Fitting an antibody to a bacterial DUF6894 protein

The target is a bacterial DUF6894 domain-containing protein, or possibly just one domain of it. The site spans several strands, the loops beside them and one face of a helix, mixing acidic side chains with hydrophobic patches and some basic residues.

The target sequence is: MPIFFIHSRRGGEIVRDVEGQELPGLEAAQAAATATVRELLADEIKHAKGPTLEAMIIADENGKELMTVRAKDILPEPLK

The binder is an antibody Fv, which starts as: VH: DVQLKQSGPGLVQPSQSLSITCTVSGFSLTTYSVHWVRQSPGKGLEWLGVIRGSGRTKYNAAFISRLTISKDNSKSQVFFKMNSLQANDTGIYYCGRRDAIYPFDYWGQGTSVTVSS VL: DIQMTQTTSSLSASLGDRVTISCRASQDIDKYVNWYQQKPDGTVKLLIYYNSILLSGVPSRFSGSGSGTDYSLTISNLEQEDIATYFCQQFDSLPLTFGGGTKLEIK

Predicted complex (target, then binder):
Amino acid sequence: MPIFFIHSRRGGEIVRDVEGQELPGLEAAQAAATATVRELLADEIKHAKGPTLEAMIIADENGKELMTVRAKDILPEPLK
Amino acid sequence: DVQLKQSGPGLVQPSQSLSITCTVSGFSLTTYSVHWVRQSPGKGLEWLGVIRGSGRTKYNAAFISRLTISKDNSKSQVFFKMNSLQANDTGIYYCGRRDAIYPFDYWGQGTSVTVSS
Amino acid sequence: DIQMTQTTSSLSASLGDRVTISCRASQDIDKYVNWYQQKPDGTVKLLIYYNSILLSGVPSRFSGSGSGTDYSLTISNLEQEDIATYFCQQFDSLPLTFGGGTKLEIK
């Protein structure tokens, strides 16, 4: 299975995923990142601490950026 | 809810093997990795190794000769086996889940292991 | 391997105090540090991610700071439930490594 690295962006700063995850493909990596964004955004609405999550960046093992999951694109229509 | 529940023997004789089962719920072992960490009086917290969703493992070099981590995805169980235990292997052994961002966001309750003569 | 050192293994303080727990990495880890709380019953939870990000449900009296090789966890206005052992952990490179822990007790 390919390895994907799911980095996060907060306050313009990127936090590297040093371990990576073995996932069957990019669609699975996107689903994992999307689920995590939803969970973190719900928590940040409740607690509002520190710089908010802006995006997750999915990269391959060579560091090539394959997809960006932006937090604003995950919010439900009434909250966008 | 995400839970990791640990079982296994608490008392082990020197040179024997330690076996711990980590039974997980609320997440799939095919998606998330499970890590093992121990706490000992002499060394504090030590990372021992990981089993990934694919079943691939990586071990701390200090333990690679005597540590095996395996799993059964259908039973939601991760198995930890360490051979040739000695007194300095006494400690508390934890399994923990990693999600996409937060390492060890959920921990098992710990398995207290005593290696006695 | 990156070594994480918590020089103070035990620390006593009074309720309401400000407590600072230090952690030093053997090389620059660029804020790739987490902080964990281990309660007396052995339960462990992640408090702070990436130097300064508080996890959900963590009281605002906890904060993390530092850069380069030197990092700290601060607890302002110490409360009874803060009795625990605190560990730093680097995630700049594998293998993941932890500090030796600092046990916090109330006088």

Residues are numbered sequentially along each chain, not by an antibody scheme. Every structure and every effect on binding described here is computed, and none is measured. Each trial is compared with the baseline, the best design up to that point.

What happens with light Y32→W / Y49→S / D92→E? Light Y32 lies against target V15 and R16 and hydrogen-bonds to R16, light Y49 touches V15, and light D92 forms a salt bridge with R16. The combination is predicted to be harmful. The variant cannot be placed reliably on the target, so its contacts are unknown and no single substitution can be blamed.

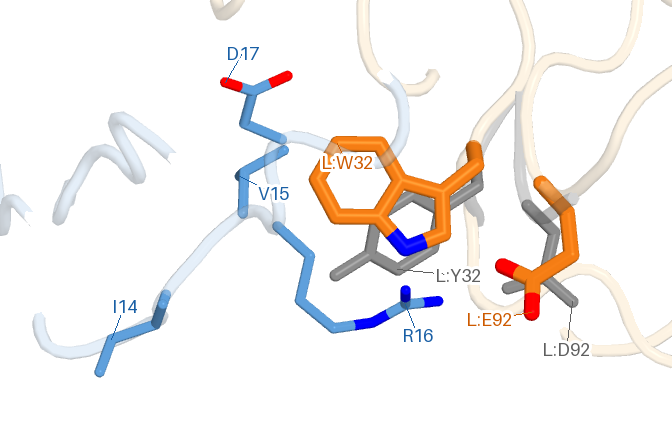
Light Y32→W / D92→E laid onto the earlier pose near target V15 and R16, with old side chains gray, new ones orange and target residues blue. Throughout, dashed lines are the polar contacts of just the one model drawn; the description keeps to bonds found in a majority of the models.

Can a smaller hydrophobic residue serve in CDR-L3, with light F91→L? The phenylalanine rests on target V15. Predicted affinity is lower. Again the pose is uncertain, though one plausible reading is that this patch needs a broad aromatic surface.

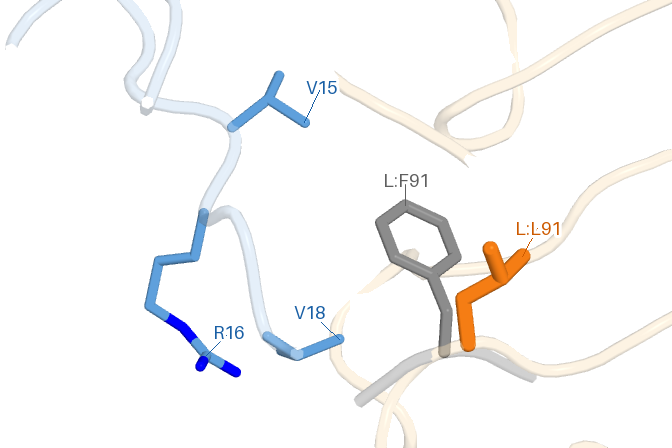
Light F91→L beside target V15, R16 and V18.

What does heavy D99→H do in CDR-H3? The aspartate only grazes target Q21. This substitution is predicted to be helpful, and it enters the baseline. The histidine settles against target T36 and L40 on the helix, while heavy I101 shifts from T36 to L40 and light S56 reaches target H47. The gain probably comes from adding a ring that packs and removing a negative charge near an acidic surface.

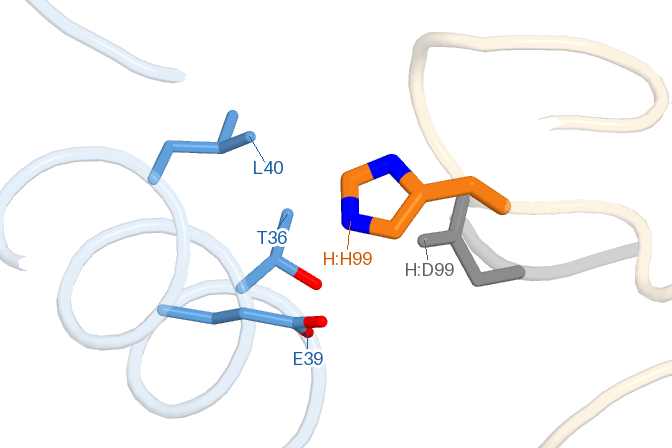
Heavy D99→H with target T36, E39 and L40.

How does the interface take heavy Y102→H / light Y50→W / light D92→T? Heavy Y102 hydrogen-bonds to target R10 and leans on L40. Light Y50 hydrogen-bonds to target E13 and covers V15, and light D92 pairs with R16. Predicted affinity falls. Heavy H102 and light W50 still pack but lose their hydrogen bonds, and light T92 merely brushes target V18. New bonds from heavy S33 and R52 to target E19 apparently do not compensate, though the cost cannot be divided among the substitutions.

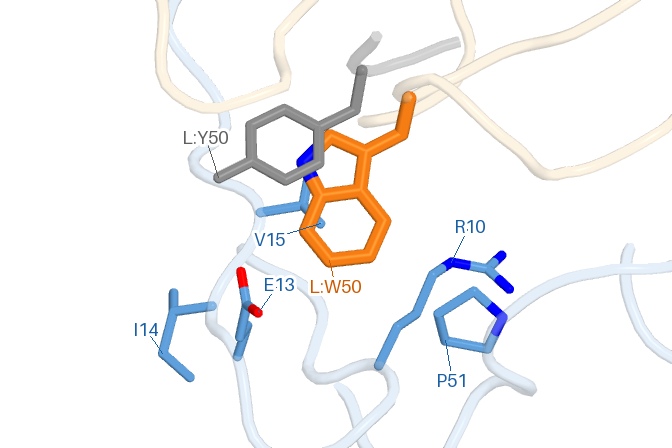
Light Y50→W near target R10, E13 and V15.

What about a larger ring, heavy Y102→W, on its own? The tyrosine, as before, touches target R10 and L40. The change is predicted to be harmful. Tryptophan keeps the L40 contact but loses the hydrogen bond to R10, which suggests that this position needs a polar partner as well as packing.

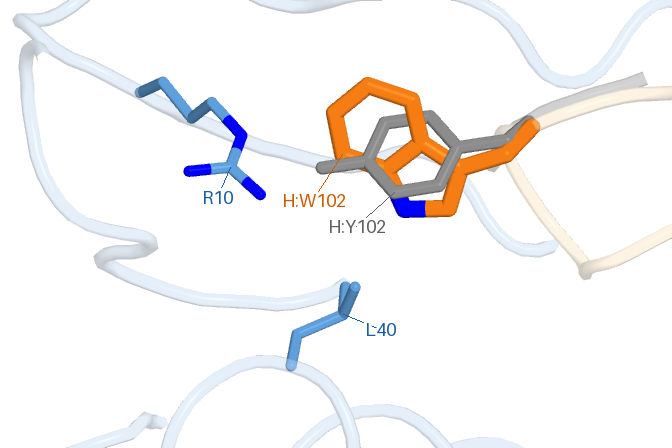
Heavy Y102→W with target R10 and L40.

What follows from heavy G53→S / heavy Y102→R / light F91→W? Heavy G53, in CDR-H2, has no consistent contact, heavy Y102 engages target R10 and L40, and light F91 sits on V15. Predicted affinity is higher, and all three are carried forward. Heavy S53 hydrogen-bonds to the backbone of target E22. Heavy R102 forms salt bridges with target E39 and D43 while still lying along L40, and light W91 spreads over V15 and V18. Nearby, heavy I101 trades target M56 for V15 and D17. A positive charge facing an acidic helix makes chemical sense, as does a wider ring on the valines, but the credit belongs to the set.

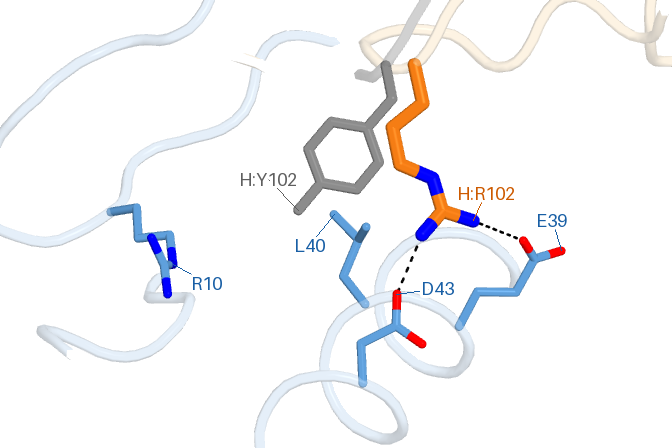
Heavy Y102→R with target R10, E39, L40 and D43.

Does a hydroxyl matter in CDR-L1, as light Y32→F asks? The tyrosine lies against target R16 and hydrogen-bonds to both its backbone and its side chain. Removing the hydroxyl is predicted to be harmful. Phenylalanine touches target R16 and V18 but makes neither bond, and heavy R102 slips off L40. The lost hydrogen bonding is the likely cost.

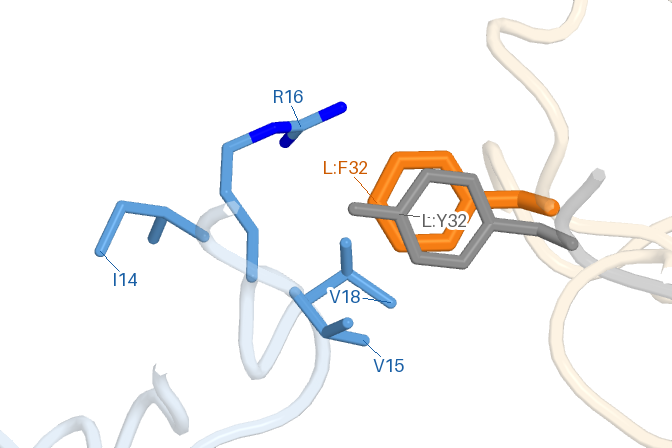
Light Y32→F near target V15, R16 and V18.

How does light S56→N fare in CDR-L2? The serine touches target D43 and K46, and its backbone hydrogen-bonds to D43. The swap is predicted to be harmless, with no clear gain, so serine stays. Asparagine touches the same residues without that bond, suggesting some tolerance at this end of the site.

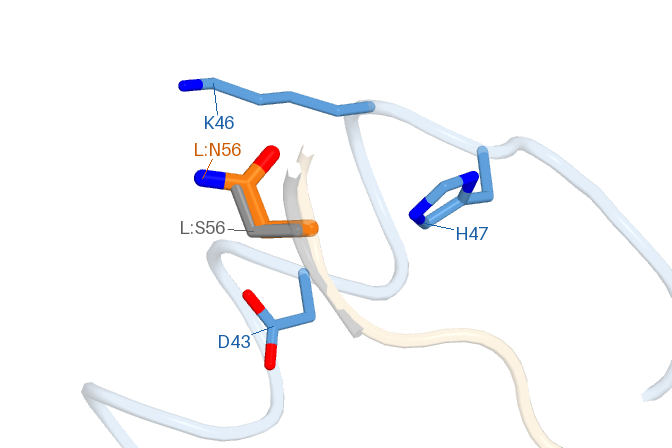
Light S56→N with target D43, K46 and H47.

What if CDR-H2 gives up a charge, through heavy R52→Q? The arginine lies against target E22, forms a salt bridge with it and hydrogen-bonds to the backbone of E19. Predicted affinity drops. Glutamine touches and hydrogen-bonds to E19 but no longer reaches E22. This acidic loop seems to prefer the longer, positive side chain.

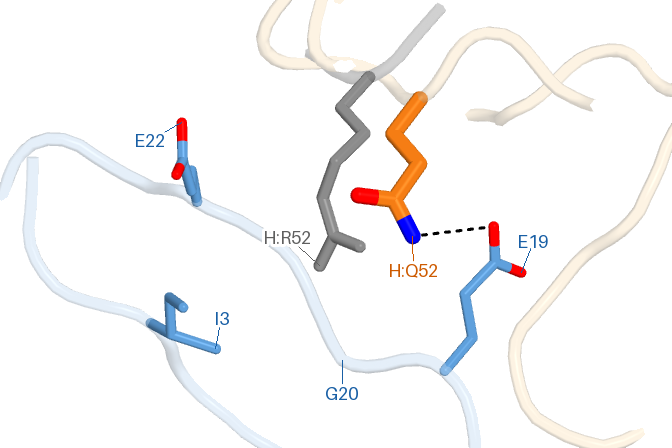
Heavy R52→Q near target E19, G20 and E22.

Can a polar side chain stand in for the ring, with light Y32→Q? The baseline tyrosine both packs against and hydrogen-bonds to target R16. This substitution is predicted to be harmful. Glutamine keeps the packing and the bond to the R16 backbone but loses the bond to its side chain, and heavy S53 lets go of target E22. Together with phenylalanine, this suggests that tyrosine works by holding a hydroxyl in place on a rigid ring.

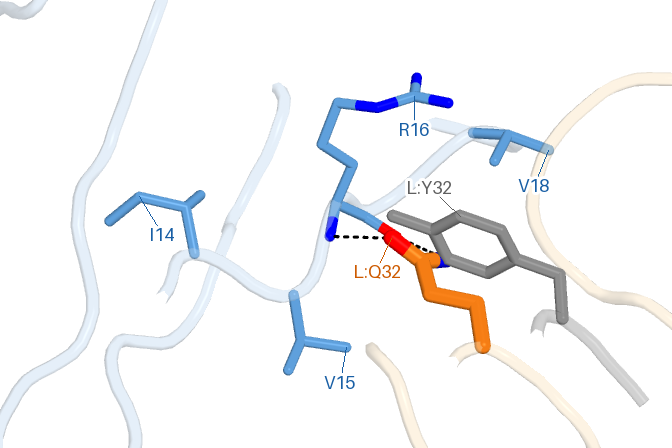
Light Y32→Q near target V15, R16 and V18.

What comes of heavy P103→S in CDR-H3? The proline makes no lasting contact with the target. The substitution is predicted to be helpful and joins the baseline. Serine makes no contact either, but its neighbours rearrange. Heavy I101 leaves target D17 and reaches H7 and S8, heavy H99 leaves T36, and heavy R102 exchanges its salt bridge with E39 for a bond to that residue's backbone. Removing proline's constraint may let the loop settle better against the strands.

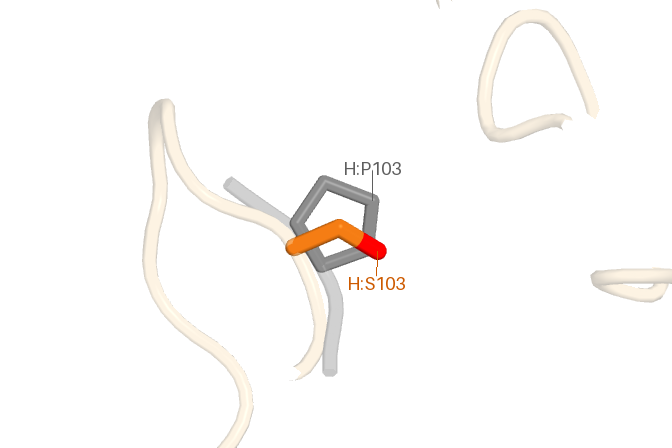
Heavy P103→S, with no target residue close enough to be drawn.

How do aromatic residues do in CDR-H3, with heavy R97→Y / R102→Y? Heavy R97 forms a salt bridge with target E39, and heavy R102 bonds to the E39 backbone and pairs with D43. Predicted affinity is far lower. Heavy Y97 makes no regular contact, heavy Y102 turns up at target I6 and D17, and heavy I101 loses H7 and S8. Taking both charges away from the acidic helix probably displaces the loop, although their separate shares are unknown.

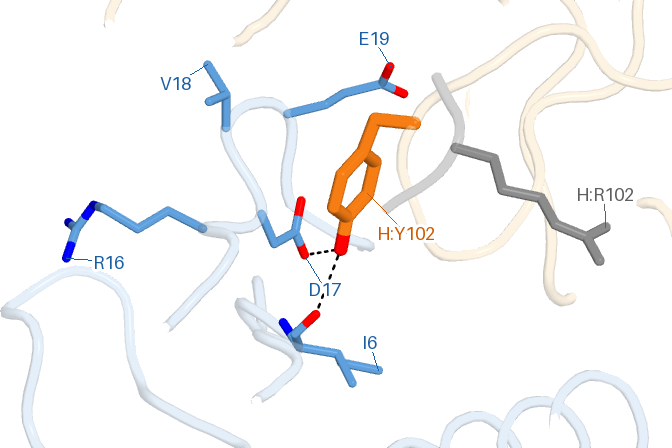
Heavy R102→Y, with the old binder laid onto the new pose, near target I6, D17 and E19.

What is the effect of heavy Y32→S / heavy S54→T / light S93→T? Heavy Y32, in CDR-H1, skims target Q21, A32 and A35. Heavy S54 touches and hydrogen-bonds to E22, and light S93 grazes V18. The set is predicted to be very harmful. Heavy T54 keeps the E22 contacts and adds target M1, heavy S32 and light T93 are out of touch with the target, and heavy T31 loses its backbone bond to Q21. These modest changes do not explain so large a fall. Perhaps heavy Y32 supports the surrounding loops.

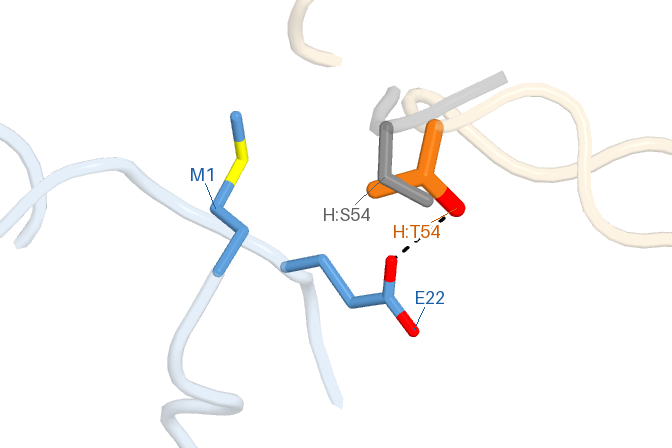
Heavy S54→T with target M1 and E22.

What does light D92→E do alone? The aspartate forms a salt bridge with target R16. Predicted affinity is essentially unchanged, and the baseline stands. Glutamate makes the same bridge, so the extra length seems to be tolerated. This hints that the first trial's loss arose from the accompanying tyrosine replacements.

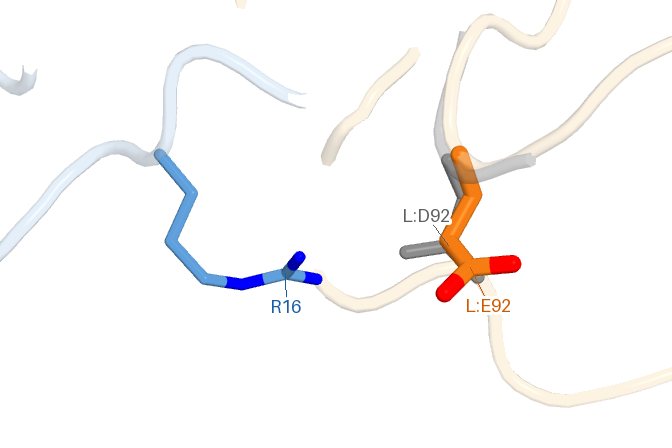
Light D92→E with target R16.

And if that charge goes altogether, with light D92→Y? The pairing with target R16 is again what is at stake. The change is predicted to be harmless but no improvement, so aspartate remains. Tyrosine loses the bridge and only brushes target V18, while heavy R52 picks up a salt bridge with E22. Either the R16 bridge is worth little or that gain offsets it.

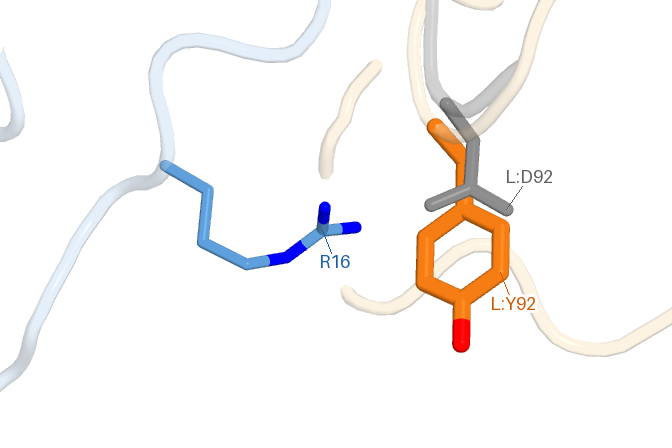
Light D92→Y beside target R16.

Where does light S93→T / L94→R lead? In this baseline light S93 just skims target V18, and light L94 has no consistent partner. The pair is predicted to be helpful, and both are kept. Light R94 hydrogen-bonds to the backbone of target E19, bringing positive charge to the acidic loop, while light T93 makes no contact. Arginine is the likelier contributor, but it is never tested alone.

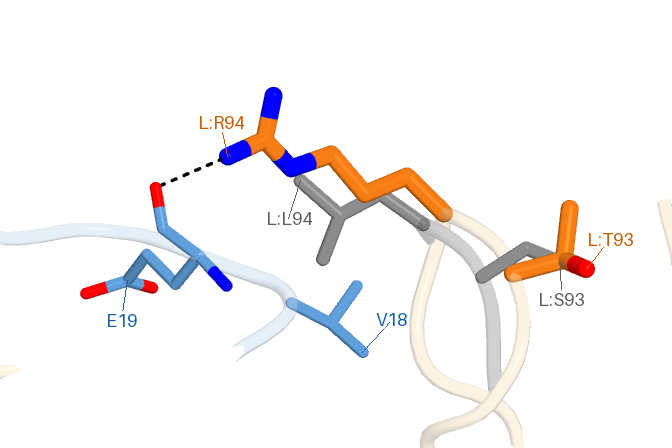
Light S93→T / L94→R with target V18 and E19.

What results from heavy T31→H / Y32→L / R102→G? Heavy T31 hydrogen-bonds through its backbone to target Q21, heavy Y32 lightly touches Q21 and the helix, and heavy R102 holds E39 and D43. Predicted affinity falls sharply. Heavy H31 only grazes Q21, heavy L32 and G102 lose touch with the target, and heavy I101 leaves H7. Losing the arginine is a plausible cause, but so is replacing heavy Y32, since each also features in an earlier large loss.

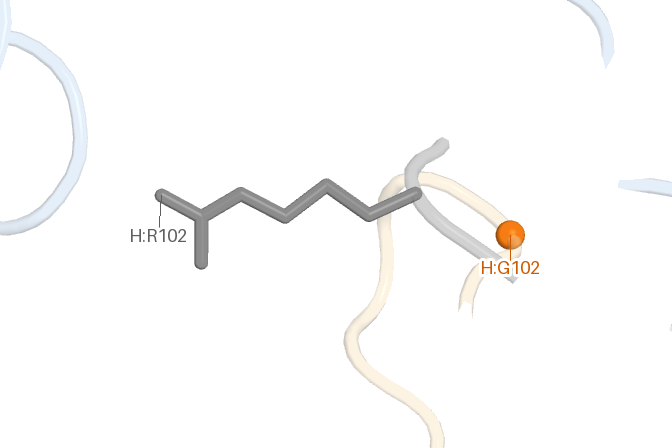
Heavy R102→G, with the old binder laid onto the new pose and no target residue close enough to be drawn.

The best design overall carries heavy G53→S / D99→H / Y102→R / P103→S and light F91→W / S93→T / L94→R. Its predicted affinity is far higher than that of the start, and its interface is modelled with confidence.

Its sequence is: VH: DVQLKQSGPGLVQPSQSLSITCTVSGFSLTTYSVHWVRQSPGKGLEWLGVIRSSGRTKYNAAFISRLTISKDNSKSQVFFKMNSLQANDTGIYYCGRRHAIRSFDYWGQGTSVTVSS VL: DIQMTQTTSSLSASLGDRVTISCRASQDIDKYVNWYQQKPDGTVKLLIYYNSILLSGVPSRFSGSGSGTDYSLTISNLEQEDIATYFCQQWDTRPLTFGGGTKLEIK

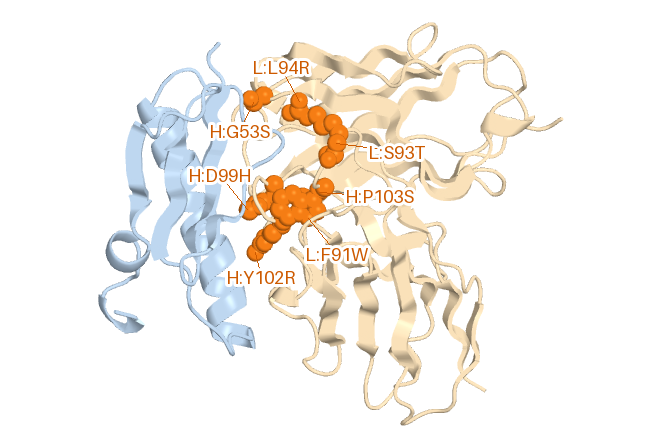
The final complex, with the target pale blue, the binder pale orange and side chains that differ from the start as orange spheres.

So what does this target want from a binder? The predictions favor positive charge and hydrogen-bond donors facing its two acidic regions. At the helix, heavy R97 and R102 meet target E39 and D43, with histidine preferred to aspartate at heavy 99. At the loop, heavy R52, R56 and R98 and light R94 gather around target E19 and E22, helped by serines at heavy 53 and 54.

Between these regions the predictions favor hydrophobic packing: heavy I101 against target V15, L40 and M56, a large aromatic at light 91 by V18, and tyrosines at light 32 and 50 that also hydrogen-bond to target R16 and E13. Serine is favored over proline at heavy 103, probably through loop shape, while light 56 and 92 accept some variety.

The predictions argue against replacing light Y32, shrinking light 91 to leucine, or removing the arginines at heavy 52, 97 and 102, although the evidence for those last two comes from combined substitutions. On similarly indirect grounds, they favor leaving heavy Y32 in place, however light its contacts look.